# A helical minibinder on a bacterial DNA glycosylase

The surface this binder covers is built largely from short strands and loops. Tyrosine, methionine and isoleucine side chains form a hydrophobic patch, with charged residues around it. It belongs to a putative bacterial 3-methyladenine DNA glycosylase, and the binder is a 66-residue protein with four helices. Every structure and binding outcome here comes from computation, not experiment.

Target sequence, possibly one domain of the protein: MIFKKLDKSFYVRGDTVKIARELLGKYLMTDIDGKGLTGGKIVETEAYLGAIDKASHGYGNKKTERNKNLYKEGGYSYVYFIYGMYYLFNVVTGKENFADAVLIRAIEPEIGIDIMLERRNKNLKIKNKENTKRITSGPGLLTVALGINLKHNGIPICEQNILKNKGEKDGSLEIWLEDRNINIGEDLIISTPRIGVDYAAEHAKLPYRFKIKDNGWASR

Starting binder: ATFGQRAYALRMILEEHGDDEDLKEAIDIMESMESEEEKEAQFEKLMEEMKKILGDSEKFQILLKM

Co-folded model of the target and the binder:
């Protein structure tokens, strides 16, 4: 079965909170290093509202070498390496020169689980679904499992953003999102403050973390 | 590094090591405290317990230096 990749029109919308909610139930997919497909259902997201958001890397329209890809138009990745420890994957949203983005915090793994386990390089025994919960249950874990690192910072994640002047007209995405016709009802979306943003003062309380209710792959 | 950054790094390390739900709950309780002195005291207690378990972890050693 072939599923529809989210196109550019999905990402370039200006309501990043709405996008962060709508990403629940979409699939995050990778095809990296010739290892085959890996991916799963997005179950936890956080919205960052750019210039107006004290929790955003783009607060006050600050531009640095680290955050420059936040200012691309929607449909590109923003990946950064936090504390020298973990890669974090963000979906850039909105128009060019707006630093809005959505952090993907957890997925429910489904495709390429053996590949993801190998990347995690862990002594996990696959006994049942509960023993695989940690493989992608965290923003720094899912990137390892999916093979995402700094090489994937600022790359297209929709077909419309693939550069055509390189003669790679049939070039393939390494990272993309799919609509698999899973609709998460509003009553099943839990909204909370974002994790780890105490430095954002009054914005630390904004309810911009979204997760699927009662899903064991999402954080508490 | 700020307290918040160190606490977030600790949470991410605990997520990777598949650890004790009691430790994760302790972090949540710590982050909900109103007093910065109480938060820091509780954080240092958690760091000492984690040092016994994860002293050899490269990422934990990075956290200790933050």
């Amino acid at each position: 079965m072939i599923f529809k990749k989210l196109d550019k029109s999905f990402y370039v919308r200006g309501d990043t909170v709405k996008i962060a909610r709508e990403l629940l139930g979409k699939y995050l997919m990778t095809d990296i290093d010739g290892k085959g497909l890996t991916g799963g259902k997005i179950v936890e997201t956080e919205a960052y509202l750019g210039a107006i958001d004290k929790a955003s890397h783009g607060y006050g329209n600050k531009k640095t070498e680290r955050n420059k890809n936040l200012y691309k138009e929607g449909g590109y990745s923003y990946v950064y390496f936090i504390y020298g420890m973990y890669y974090l994957f963000n979906v850039v949203t909105g128009k060019e020169n707006f630093a809005d983005a959505v952090l993907i915090r957890a997925i429910e793994p489904e495709i390429g689980i053996d590949i993801m386990l190998e990347r995690r390089n862990k002594n996990l025994k696959i006994k049942n679904k509960e023993n695989t919960k940690r493989i992608t249950s965290g923003p720094g874990l899912l990137t390892v499992a999916l093979g995402i690192n700094l090489k994937h910072n600022g790359i297209p994640i929709c077909e419309q953003n693939i550069l055509k002047n390189k003669g790679e007209k049939d070039g393939s995405l390494e990272i993309w999102l799919e609509d698999r016709n899973i609709n998460i009802g509003e009553d099943l979306i839990i909204s909370t403050p974002r994790i780890g943003v105490d430095y954002a003062a009054e914005h630390a309380k904004l309810p911009y973390r979204f997760k699927i209710k009662d899903n064991g792959w999402a954080s508490r | 590094a700020t307290f918040g950054q160190r606490a977030y790094a600790l949470r991410m390390i605990l997520e990777e090591h598949g650890d004790d739900e009691d430790l994760k709950e302790a972090i949540d309780i710590m982050e909900s405290m109103e007093s910065e002195e109480e938060k820091e005291a509780q954080f240092e207690k958690l760091m000492e317990e984690m040092k016994k378990i994860l002293g050899d972890s490269e990422k934990f050693q990075i956290l200790l230096k933050m």

At the start, binder helix 1 lies along the patch. Its Y8 rests against target I82, I195 and G196 and hydrogen-bonds to R105, while binder Q5, A9, M12, I13 and E16 cover the target segment from I82 to Y86. Helix 4 meets the same segment through K59 and I62, and helix 2 forms salt bridges from E21 and D28 to target R220. Each design is made from the running best and compared with it.

## Helices 2 and 3 and the edge of the interface

The first design carries E40K and ranks about the same as the start. Neither side chain at this helix 3 position keeps a lasting contact with the target. The binder is modelled in a different pose, which the local contacts do not explain, and the starting sequence remains the running best.

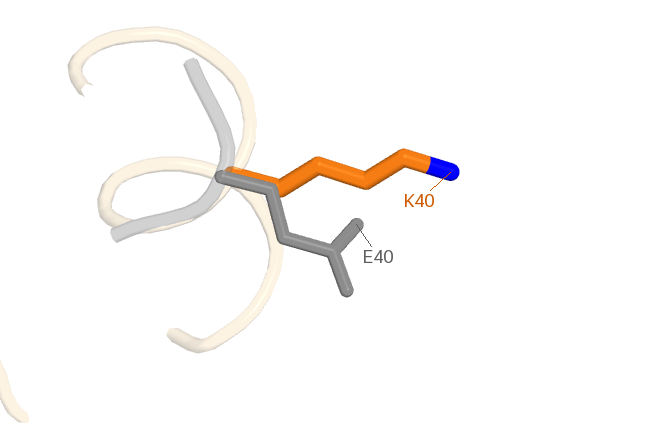
E40K, with the old binder overlaid on the new pose, the old side chain gray and the new one orange; target residues, blue in close-ups, are too distant to appear. Dashes in these pictures mark polar contacts in a single prediction; only those that persist from model to model count as bonds in the text.

K24N, in helix 2, is predicted to be helpful and is carried forward. The lysine only grazes target R220, whereas the asparagine settles against it, plausibly because a neutral side chain is an easier neighbor for arginine. Helix 1 gains too: binder T2 and the G4 backbone hydrogen-bond to target D198, and binder Q5 reaches target Y199.

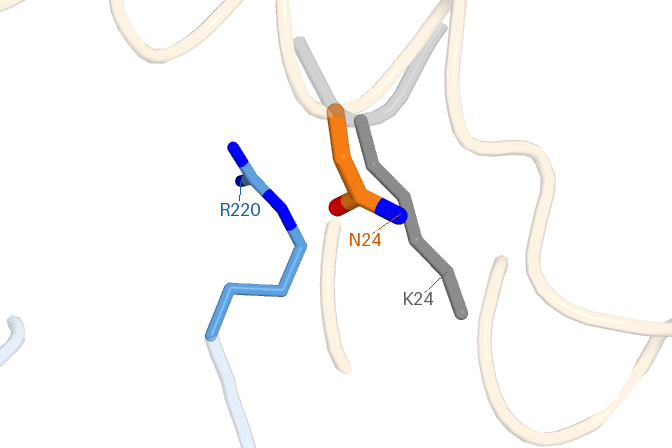
K24N beside target R220.

## The hydrophobic patch and its surroundings

M12L with D19I ranks worse. Binder M12 lies against target Y83 and Y86, with a backbone hydrogen bond to Y86, but leucine holds no steady contact. Binder position 19 trades a salt bridge with target R134 for nonpolar contact with I195 and G196. The pose shifts, and the hydrogen bonds from binder T2 to target D198 and binder Y8 to target R105 disappear. Either mutation could be responsible.

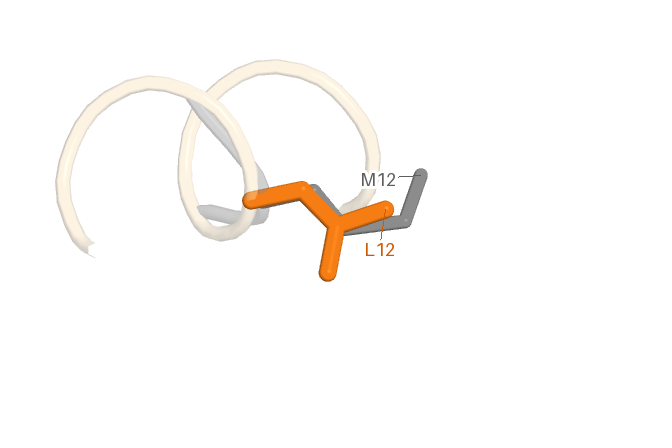
M12L, with the old binder overlaid on the new pose and no target residue near enough to draw.

Combining F3H and K59M is predicted to diminish binding sharply. Binder F3 only brushes target D198, while binder K59 lies along target M85 and Y86. The variant cannot be placed reliably on the target, so there are no new contacts to read, and the two effects cannot be separated.

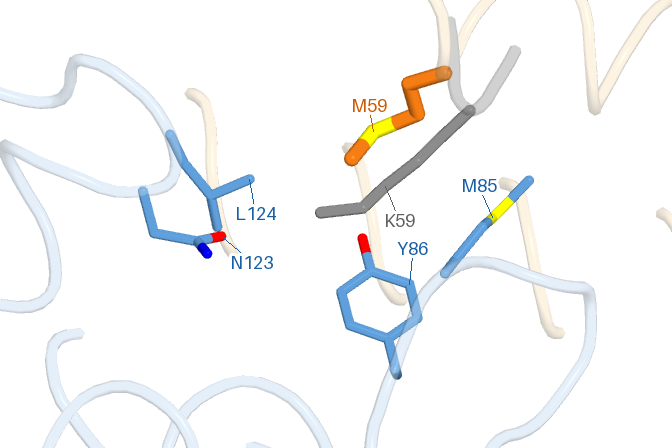
K59M with target M85, Y86, N123 and L124.

K59H on its own is predicted to be harmful. Histidine keeps the lysine's contact with target M85 and Y86 and adds hydrogen bonds to the M85 backbone and to Y86. These look like gains, so the contacts do not explain the result.

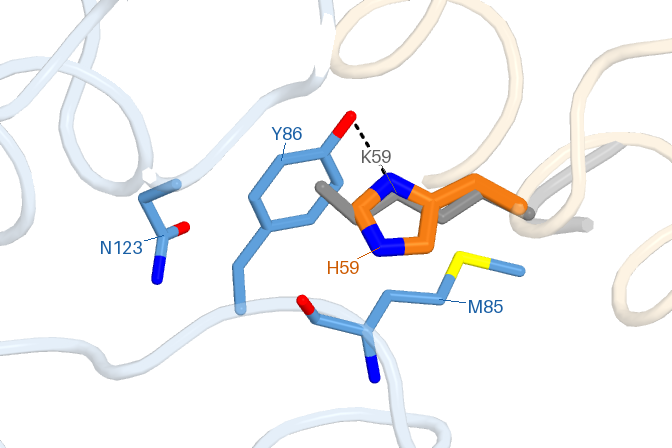
K59H with target M85, Y86 and N123.

The design with Q5E ranks worse. Glutamate stays against target Y83 but loses Y199. Binder T2 and G4 give up their hydrogen bonds to target D198, binder M12 leaves target Y83, and binder E31 ends up near the like-charged D198. In this pose, extra negative charge may make it harder for the start of helix 1 to sit beside that aspartate.

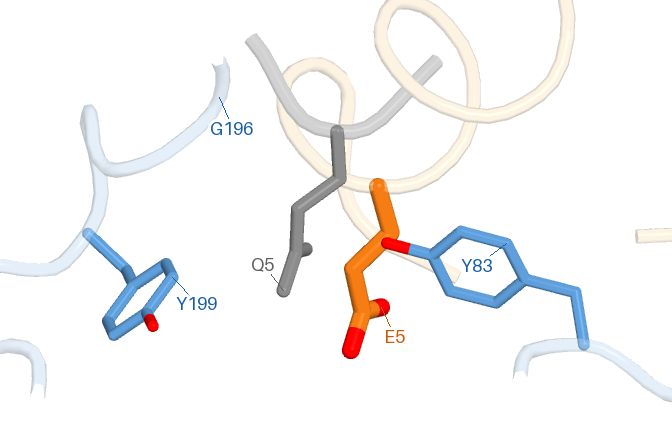
Q5E with target Y83, G196 and Y199.

A41K is predicted to stabilize the complex and joins K24N in the running best. This helix 3 position has no persistent target contact as either alanine or lysine. Binder M12 gains contact with target I82, so the benefit may be indirect, though its route is unclear.

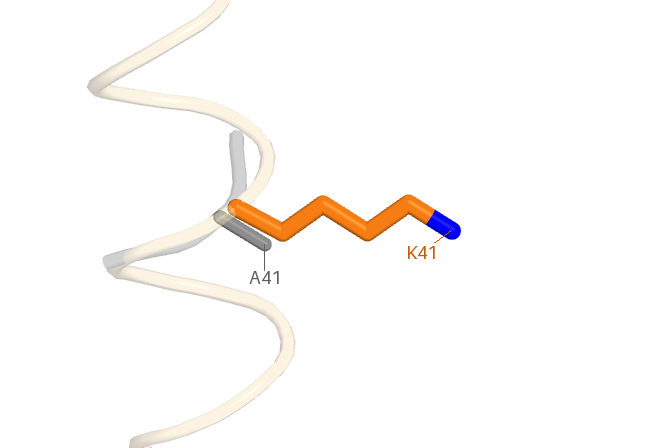
A41K, with no target residue close enough to show.

## The target's Y83 to Y86 segment and the binder around it

I13Q together with K59M ranks far worse. In the running best, binder I13 and K59 both touch target M85, and the variant has no dependable pose. A polar glutamine may suit that methionine poorly, but K59M also appears in an earlier pair that fares badly, and neither mutation is tested alone.

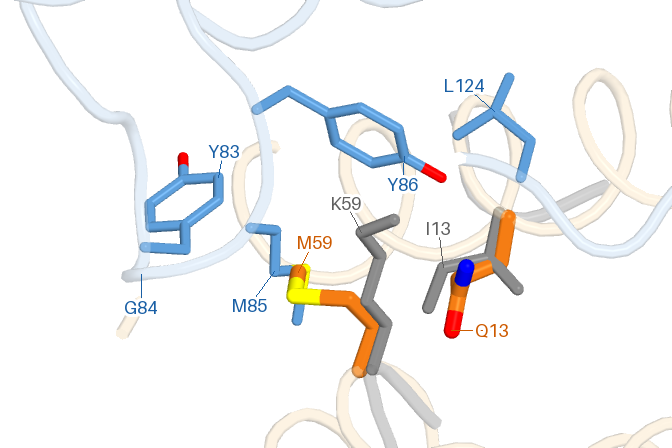
K59M and I13Q, overlaid on the earlier pose, with target Y83, G84, M85, Y86 and L124.

E16L is predicted to be highly damaging. Binder E16 hydrogen-bonds to target Y86 and leans on L124, and with leucine there the binding mode becomes uncertain. Leucine offers nonpolar surface but its side chain cannot accept a hydrogen bond, which suggests that the carboxylate matters.

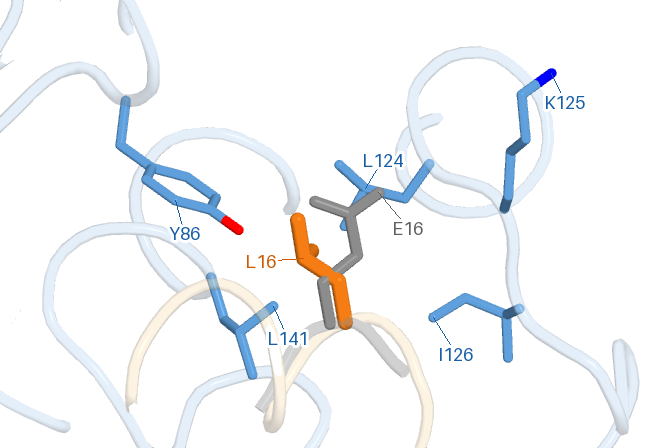
E16L, overlaid on the earlier pose, with target Y86, L124, K125, I126 and L141.

Pairing M12G with E16T is predicted to destabilize the complex greatly. Binder M12 spans target I82, Y83 and Y86, and binder E16 bonds to that same Y86. Neither replacement holds on to the target, and the binder adopts another pose. Glycine removes the side chain and favors a helix poorly, while threonine has less reach than glutamate, so both could contribute.

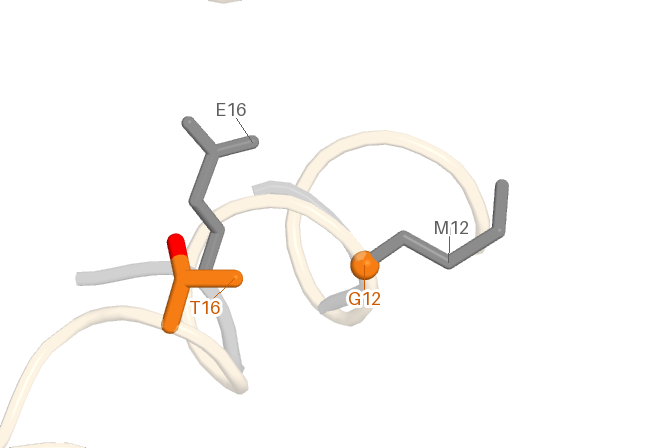
M12G and E16T, with the old binder overlaid on the new pose and no target residue within drawing range.

With G55P, the design ranks far worse. Binder G55 sits in the loop before helix 4 and has no steady contact with the target, yet the proline variant finds no convincing placement. Proline restricts the backbone far more than glycine does, so it may distort the turn that positions helix 4.

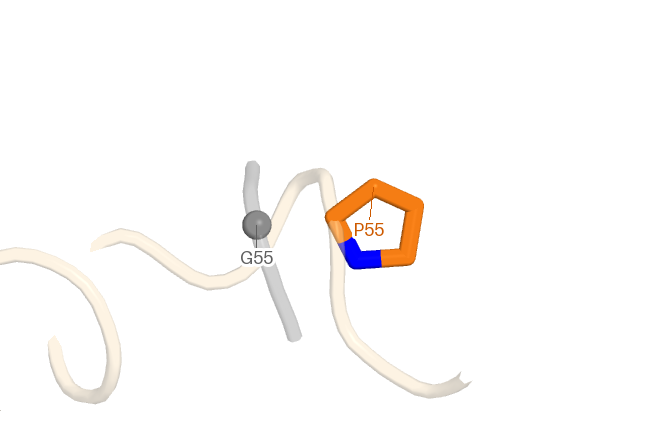
G55P, with no target residue near enough to appear.

K59H, now in the background containing A41K, is predicted to be strongly harmful. The lysine again lies against target M85 and Y86, but this time the histidine variant gives no trustworthy pose from which to read a cause.

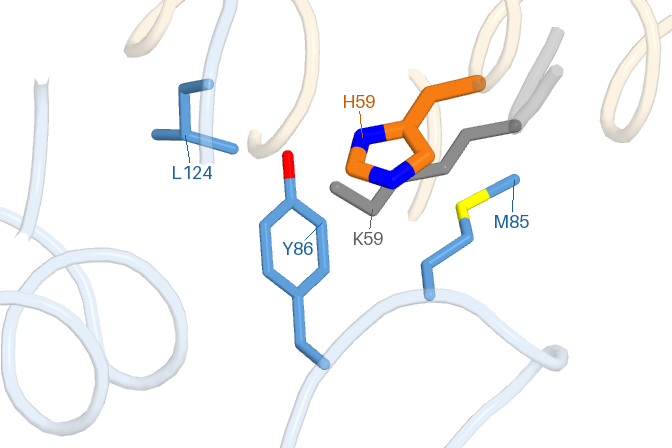
K59H with target M85, Y86 and L124.

Q5E in this same background ranks far worse. Glutamate keeps target Y83 and adds a backbone hydrogen bond to it, and binder E21 gains contact with target R220. However, position 5 again loses target Y199, and binder T2 again loses target D198. Those losses may outweigh the gains.

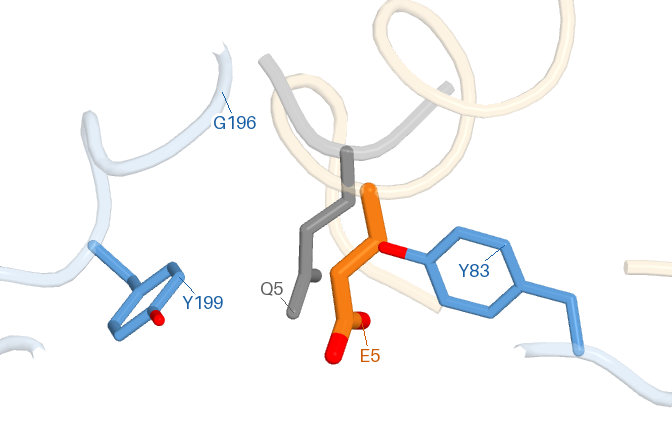
Q5E near target Y83, G196 and Y199.

## The arginines at the rim and the length of helix 1

I27E with K59H is predicted to boost binding substantially, and both mutations enter the running best. Binder I27 has no lasting target contact, whereas glutamate lies against target R220 and forms a salt bridge with it. Binder H59 touches target M85 and Y86 and hydrogen-bonds to both, through the backbone in the case of M85.

The pose shifts as well. Binder Y8 gains target Y83, and binder R11 meets target I195 while nearing the like-charged R105. The start of helix 1 lets go of target D198 and Y199. Since K59H alone is damaging in this background, I27E makes the difference, perhaps by securing a pose that suits histidine. Whether I27E would help as much without H59 is untested.

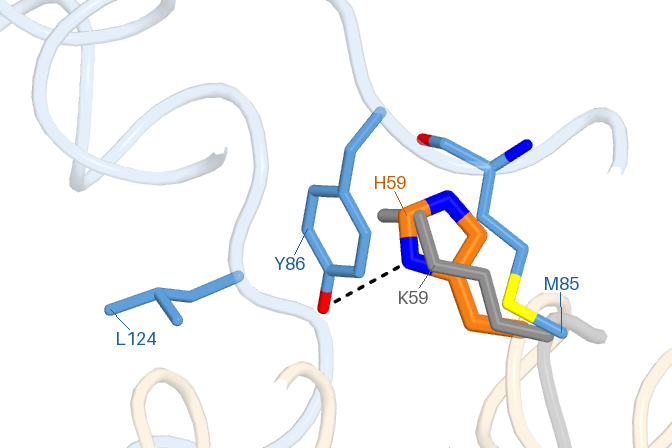
K59H alongside target M85, Y86 and L124.

Q5L plus Y8F is predicted to be very damaging. Binder Q5 touches target Y83, while binder Y8 nestles among target I82, Y83, I195 and G196 and hydrogen-bonds to R105. The variant cannot be positioned with confidence. Losing the tyrosine hydroxyl is a plausible cause, but Q5L may share the responsibility.

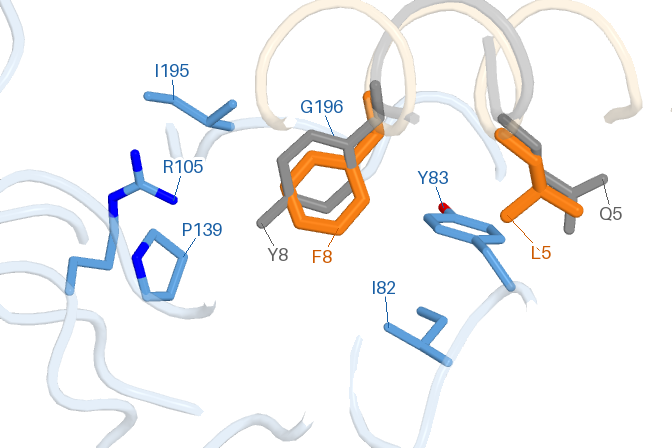
Y8F and Q5L with target I82, Y83, R105, P139, I195 and G196.

D19Y, in the loop after helix 1, ranks far worse. The aspartate only skims target R134 in this pose, and tyrosine finds no steady partner. Nearby, binder L14 and E15 lose their backbone hydrogen bonds to R134, and binder D20 loses its salt bridge with target K133. The bulky ring may disturb the loop, at a cost that new contacts between binder N24 and target R220 apparently do not repay.

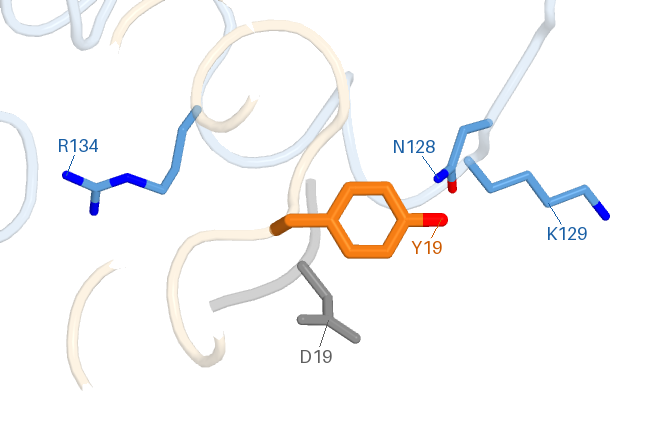
D19Y with target N128, K129 and R134.

Q5E with M33K is predicted to be advantageous, and both are kept. Binder position 5 touches target Y83 before and after, and loop position 33 has no stable target contact either way, so the contacts leave the gain unexplained. The links to target D198 and Y199 that Q5E disrupts in earlier designs are already gone, which may make glutamate easier to tolerate. Neither mutation can be credited alone.

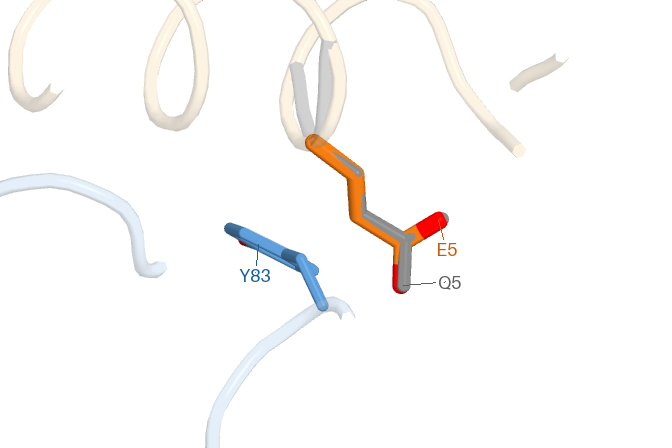
Q5E beside target Y83.

M12P with L14R is predicted to diminish binding severely. Binder M12 sits against target I82 and Y86, binder L14 makes a backbone hydrogen bond to target R134, and the variant has no well-defined pose. Proline probably disrupts helix 1, although the new charge at position 14 could also hurt.

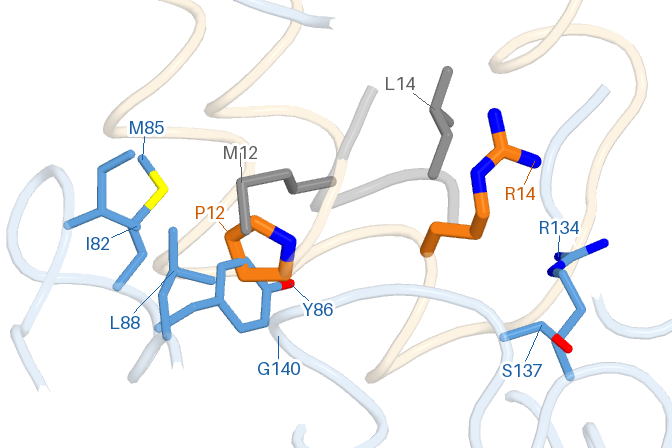
M12P and L14R, overlaid on the earlier pose, with target residues including I82, M85, Y86 and R134.

## The interface as a whole

The best design overall carries Q5E, K24N, I27E, M33K, A41K and K59H. It ranks far better than the start, and its interface is predicted with confidence.

Final binder: ATFGERAYALRMILEEHGDDEDLNEAEDIMESKESEEEKEKQFEKLMEEMKKILGDSEHFQILLKM

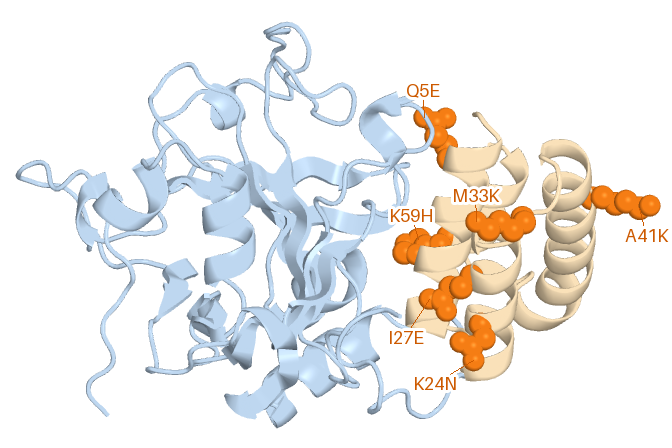
The whole final complex, with the target pale blue, the binder pale orange and side chains that differ from the start as orange spheres.

The predictions favor a helix that covers the target's I82 to Y86 segment with nonpolar surface and well-placed hydrogen bonds. On the binder, that means tyrosine at 8 reaching target R105, methionine at 12, small or aliphatic residues at 9 and 13, and glutamate at 16 for target Y86. Of these, only E16 is probed by a single mutation.

At the rim, they favor neutral or acidic partners for target R220: binder N24, with E27, D28 and E31 forming salt bridges. They also favor leaving the end of helix 1 and its loop intact against target R134. Binder H59 appears in a better design only alongside E27, and E5 only alongside M33K after the pose shifts, so neither is a general preference.

The predictions argue against proline in helix 1 or at binder position 55, bulky hydrophobic residues at 19, and replacing M12 or E16. Methionine at 59 and phenylalanine at 8 are also suspect, though, like the changes at 12, they are seen only in paired mutations.